Engineer: The target is a methylated-DNA-[protein]-cysteine S-methyltransferase DNA binding domain-containing protein from Actinomycetes.

Target sequence: MELPDHADAVLSVVESIPPGRVMSYGAIADVVRAQGGVASARSVGTVMARYGGMVCWYRVVNSVGRTPLGHELRARALLAAEGVPFRGDRVDMRAAAWYPED

Starting minibinder: PNEYVFRLPGTKASIFVSKKGKPYARVTTDDGKKRRLDHKDDLFFLLGILEVHFNPNSPKVQEAKAIVEEILKSL

Modelled complex:
Amino acid sequence: MELPDHADAVLSVVESIPPGRVMSYGAIADVVRAQGGVASARSVGTVMARYGGMVCWYRVVNSVGRTPLGHELRARALLAAEGVPFRGDRVDMRAAAWYPED
Amino acid sequence: PNEYVFRLPGTKASIFVSKKGKPYARVTTDDGKKRRLDHKDDLFFLLGILEVHFNPNSPKVQEAKAIVEEILKSL
Repeated sequence: MELPDHADAVLSVVESIPPGRVMSYGAIADVVRAQGGVASARSVGTVMARYGGMVCWYRVVNSVGRTPLGHELRARALLAAEGVPFRGDRVDMRAAAWYPED
Repeated sequence: PNEYVFRLPGTKASIFVSKKGKPYARVTTDDGKKRRLDHKDDLFFLLGILEVHFNPNSPKVQEAKAIVEEILKSL
């Protein structure tokens, strides 16, 4: 299936997230823009809803560490298995947030 | 009606979208808990869900998307 260039850029960033780490929708958008693309937290969210099943979708969380809507327990189980720490029902973003251009 | 319910296939989650009074959206999560959707990222994802998993040409989906856009403007 041919992906729009925008979707491919977003999913490529998601595929780069190491096990045990997460990224927020906004952080993914920042990376796409830094690579010369066009993205926003909104467009990343839409891409993940449409195409997220093709990648490790559970590593994408909102900026306060909430796991993907509708799949919260599955995502939590997968992230916990990778060693991602949680504070209550949210990923500990201080510990687990990742950004490839450190 | 001013309330719409979307059962997510393959999950135990249901999403409610309402304009009764102040517009809101909420989800019953797969552990049975109810949570209001008050973060823009979650609402962006919901718009994608409505387009992918439901009939985007139906009045139900079109109205729900309009309510979600209204919620986003208020955040």

Analyst: All structures and changes in binding here are computed, not measured.

Engineer: The binder's Phe44, in helix 1, rests against the target's Ala41 and Arg42. Should I prioritize Phe44Tyr?

Analyst: No, predicted binding falls. The complex becomes too uncertain to read contacts from. Perhaps the added hydroxyl is hard to accommodate against that target helix.

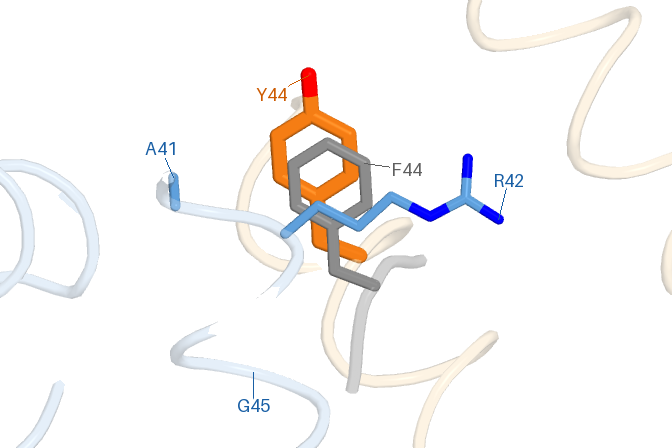
Phe44Tyr beside the target's Ala41, Arg42 and Gly45, with the old side chain gray, the new one orange and target residues blue. Each close-up shows one of several predicted models, with close polar atoms joined by dashes; the text goes by what most predictions agree on, which may be fewer bonds.

Engineer: Gly48, on the same binder helix, just grazes the target's Ala49. What's the binding outcome of Gly48Phe?

Analyst: A large predicted reduction, with no reliable placement of the binder. Glycine probably lets the helices approach closely, leaving no room for a ring.

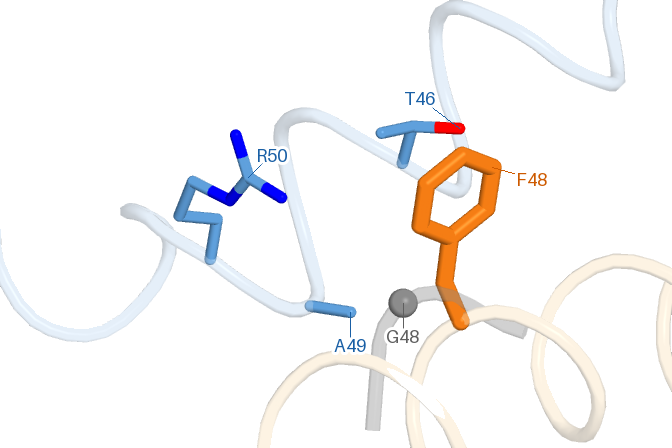
Gly48Phe with the target's Thr46, Ala49 and Arg50.

Engineer: Asp42 in helix 1 hydrogen-bonds to the target's Asn62. True or false: relative to the incumbent, still the starting design, Asp42Asn would favor binding.

Analyst: False; it is predicted to disfavor binding strongly, and the docking becomes uncertain. Asparagine keeps the shape but loses the charge and turns an acceptor into a donor, so the carboxylate itself seems important.

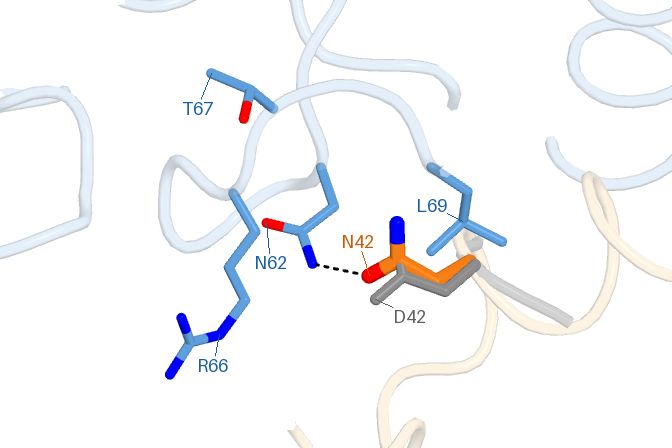
Asp42Asn with the target's Asn62, Arg66, Thr67 and Leu69.

Engineer: Ala13, on strand 2, touches the target's Gly70. Does Ala13Val deserve priority?

Analyst: Not particularly; predicted binding is about the same. Valine makes no lasting target contact, suggesting that alanine's contributes little. Alanine stays.

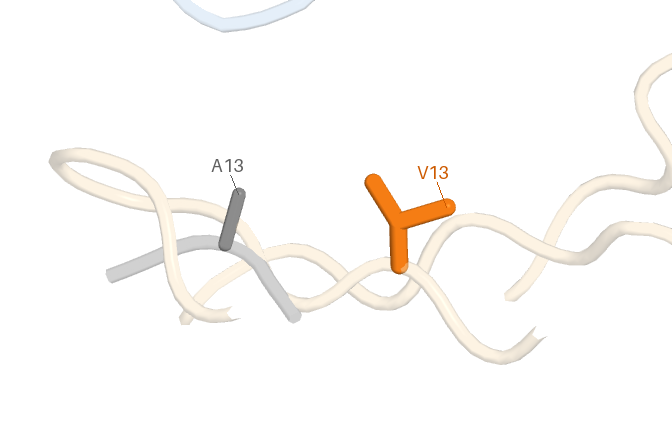
Ala13Val, with the old binder overlaid on the new pose and no target residue near enough to draw.

Engineer: Glu69 in binder helix 2 forms a salt bridge with the target's Arg42. What comes of Glu69Gly?

Analyst: A reduction in predicted binding, without a dependable pose. Glycine removes the charge partner and tends to destabilize helices; either could be responsible.

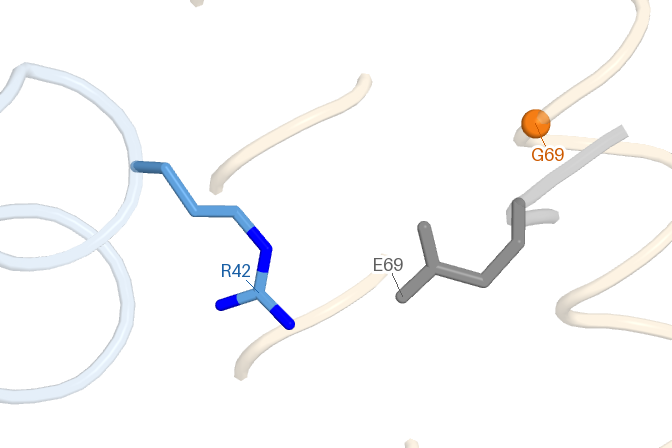
Glu69Gly with the target's Arg42.

Engineer: Phe45 in helix 1 lies against the target's Gly45, Met48, Ala49 and Leu69. True or false: Phe45Asp would favor binding.

Analyst: False; predicted binding is essentially unaffected. Aspartate still touches the target's Leu69 and hydrogen-bonds to its backbone and to Tyr25. Elsewhere, binder His39 loses contact with target Asn62, and binder Leu46 with target Leu69. The new polar bonds may offset the lost packing. The incumbent stands.

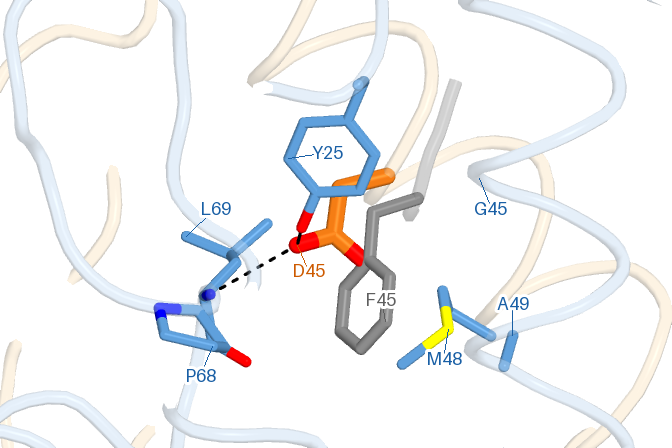
Phe45Asp with the target's Tyr25, Gly45, Met48, Ala49, Pro68 and Leu69.

Engineer: Back to the binder's Phe44, against target Ala41 and Arg42. Should I prioritize Phe44Trp?

Analyst: No, modelled binding falls, and the binder's position is unclear. Like tyrosine, tryptophan may be too large for this spot.

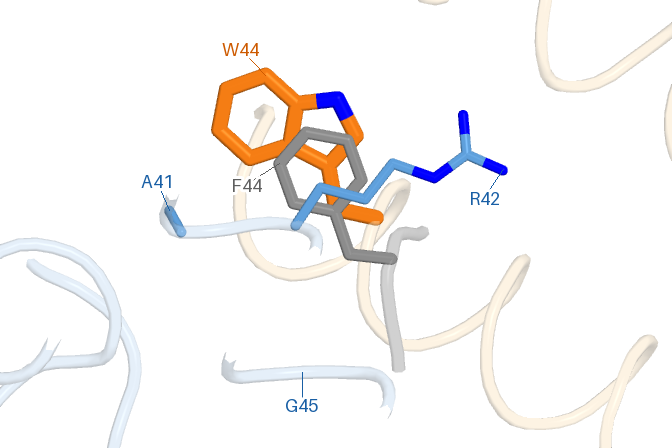
Phe44Trp with the target's Ala41, Arg42 and Gly45.

Engineer: Ile49 in helix 1 contacts the target's Leu69. What's the outcome of Ile49Phe?

Analyst: No meaningful predicted shift. The ring only brushes the target's Ala49, so its bulk apparently adds little useful packing. Isoleucine stays.

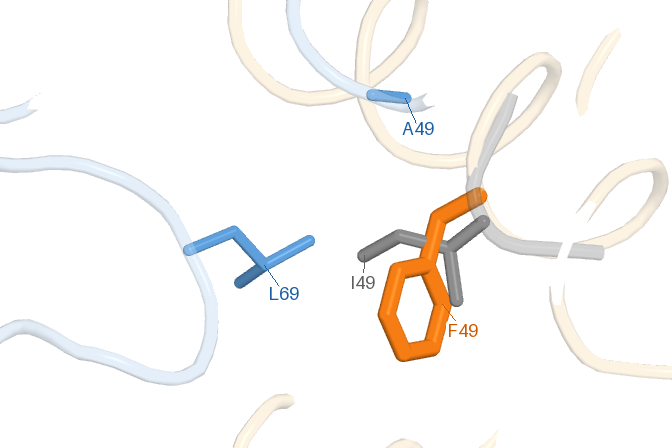
Ile49Phe with the target's Ala49 and Leu69.

Engineer: His39, in a binder loop, touches the target's Asn62 and Val64 and hydrogen-bonds to Ser63. True or false: His39Asn would favor binding.

Analyst: True, by prediction, and this becomes the incumbent. Asparagine keeps the Asn62 contact and Ser63 bond but leaves Val64, while binder Pro9 now meets target His71. A compact amide may fit this polar loop better, though the contacts don't settle why.

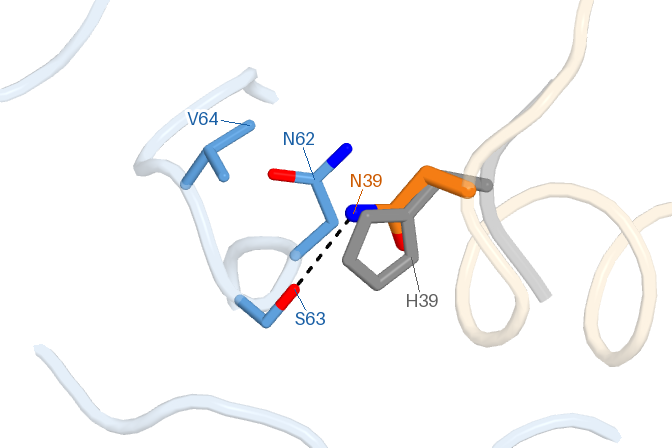
His39Asn with the target's Asn62, Ser63 and Val64.

Engineer: In this incumbent, the binder's loop residue Asp31 has no persistent target contact. Is Asp31Glu worth prioritizing?

Analyst: Not especially; expected binding is about unchanged. Glutamate just reaches the target's Leu73, which presumably offers a carboxylate little. Aspartate stays.

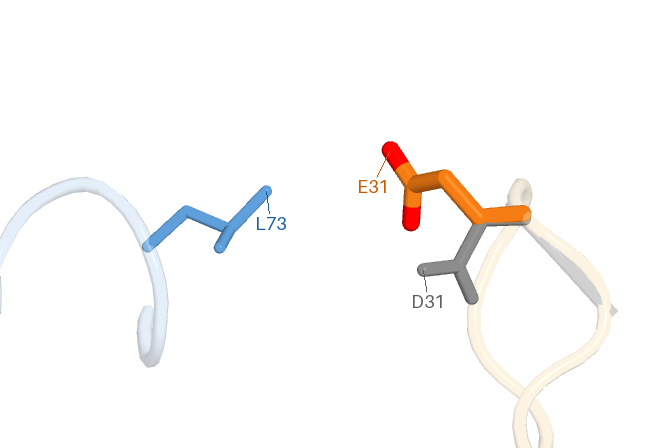
Asp31Glu with the target's Leu73.

Engineer: Binder Phe44 still sits on target Ala41 and Arg42. What does Phe44Ile do?

Analyst: It brings a large predicted reduction and no trustworthy pose. Hydrophobicity alone seems insufficient: a branched side chain probably cannot replace a flat ring against the arginine.

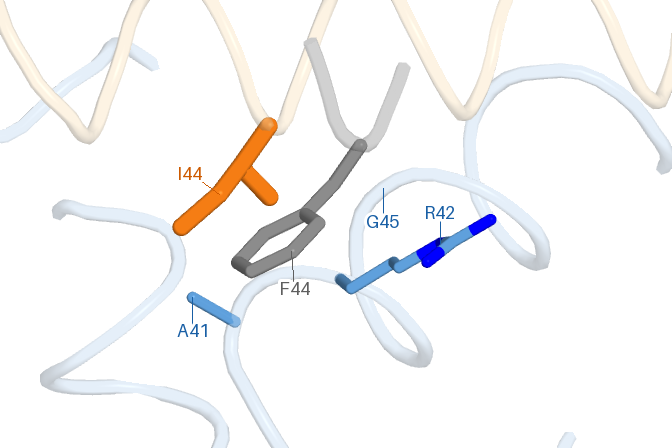
Phe44Ile with the target's Ala41, Arg42 and Gly45.

Engineer: Binder Asp42 both touches and hydrogen-bonds to target Asn62. True or false: Asp42Leu would favor binding.

Analyst: False; predicted binding drops sharply, and the arrangement is unresolved. Leucine's side chain cannot hydrogen-bond. Both it and asparagine lack the negative charge, which may matter near the target's Arg66.

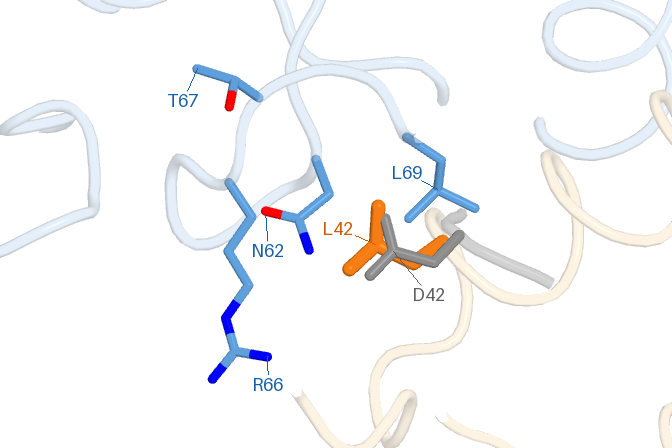
Asp42Leu with the target's Asn62, Arg66, Thr67 and Leu69.

Engineer: Arg35 on strand 4 forms a salt bridge with the target's Glu72 and lies against the like-charged Arg66. Should I prioritize Arg35Trp?

Analyst: No particular reason; predicted binding holds level. Tryptophan leans on both residues. Binder Gly10 gains a backbone hydrogen bond to target Gly70, which binder Thr11 now touches, and binder Asp31 meets target Leu73. These gains and the removed repulsion may balance the lost salt bridge. Arginine stays.

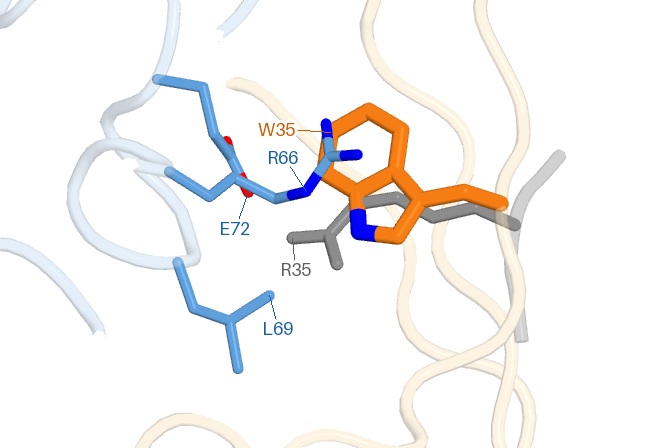
Arg35Trp with the target's Arg66, Leu69 and Glu72.

Engineer: Binder Phe45 now nestles among the target's Tyr25, Met48, Ala49 and Leu69. What's the outcome of Phe45Tyr?

Analyst: A predicted improvement, carried forward alongside His39Asn. Tyrosine touches the same residues, so the contacts don't explain the gain. Since aspartate was tolerated, this pocket may welcome a polar group, which tyrosine supplies without giving up the ring.

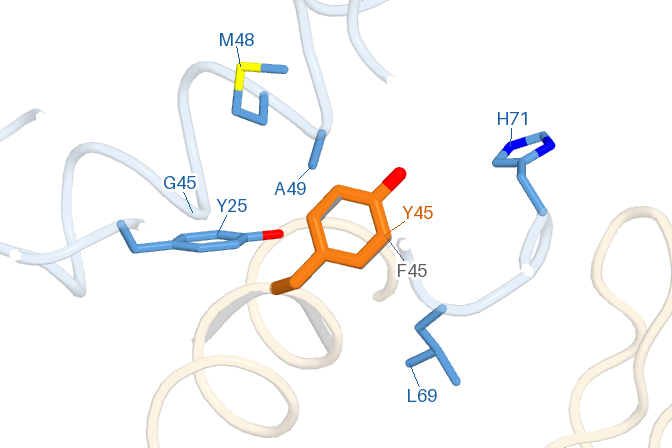
Phe45Tyr with the target's Tyr25, Gly45, Met48, Ala49, Leu69 and His71.

Engineer: Next to that tyrosine, Phe44 keeps its contacts with target Ala41 and Arg42. True or false: on this incumbent, Phe44Ile would favor binding.

Analyst: False; it again causes a large predicted loss and leaves the pose in doubt. The neighboring tyrosine apparently cannot compensate for the missing ring.

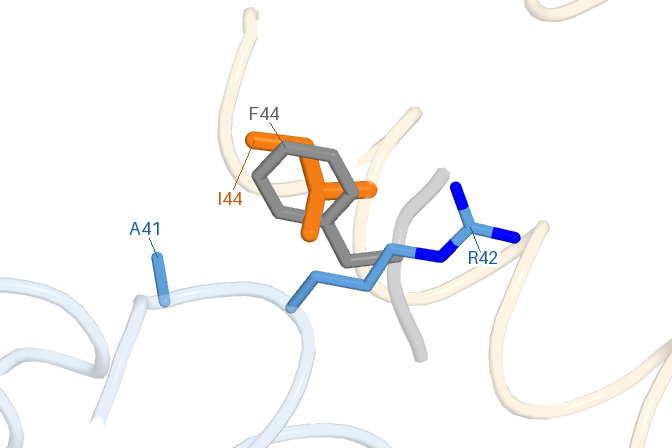
Phe44Ile with the target's Ala41 and Arg42.

Engineer: Thr11, on strand 2, rests on the target's Gly70. Should I prioritize Thr11Ser?

Analyst: Yes, predicted binding rises greatly, and the swap is kept. Serine hydrogen-bonds to the target's Gly70 backbone and to Glu72. Binder Gly10 also bonds backbone to backbone with Gly70, while binder Pro9 and Thr29 gain contact with target Gly70 and Glu72, respectively. Binder Ile49 loses contact with target Ala49. Shedding the methyl group plausibly lets this turn settle closer and aim its hydroxyl.

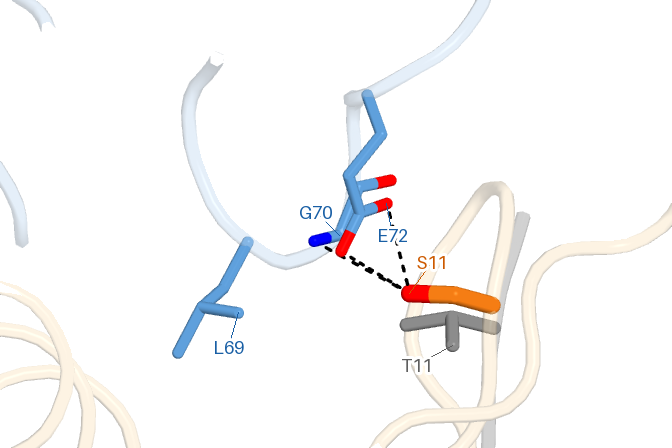
Thr11Ser with the target's Leu69, Gly70 and Glu72.

Engineer: Which design is best overall?

Analyst: Thr11Ser/His39Asn/Phe45Tyr, predicted to bind far better than the start, with a confidently modelled interface.

Its sequence: PNEYVFRLPGSKASIFVSKKGKPYARVTTDDGKKRRLDNKDDLFYLLGILEVHFNPNSPKVQEAKAIVEEILKSL

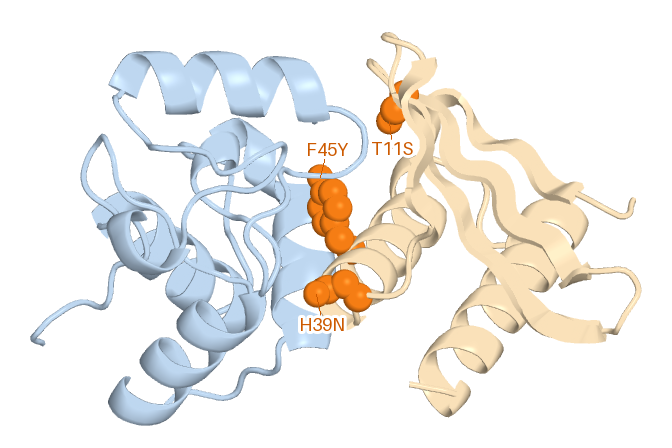
The final complex, with the target pale blue, the binder pale orange and the side chains changed from the start as orange spheres.

Engineer: So what does this target want from a binder?

Analyst: On binder helix 1, the predictions favor phenylalanine at 44 against target Ala41 and Arg42, tyrosine at 45 among target Tyr25, Met48, Ala49 and Leu69, and glycine at 48. Facing the target's Asn62 and Ser63, they favor asparagine at 39 and aspartate at 42. A small hydroxyl at 11 suits target Gly70 and Glu72, and glutamate at 69 pairs with target Arg42.

They disfavor enlarging or removing the ring at binder position 44, bulk at 48, neutral replacements at 42 and glycine at 69. The larger side chains tried at 13, 31, 35 and 49 bring no clear predicted benefit.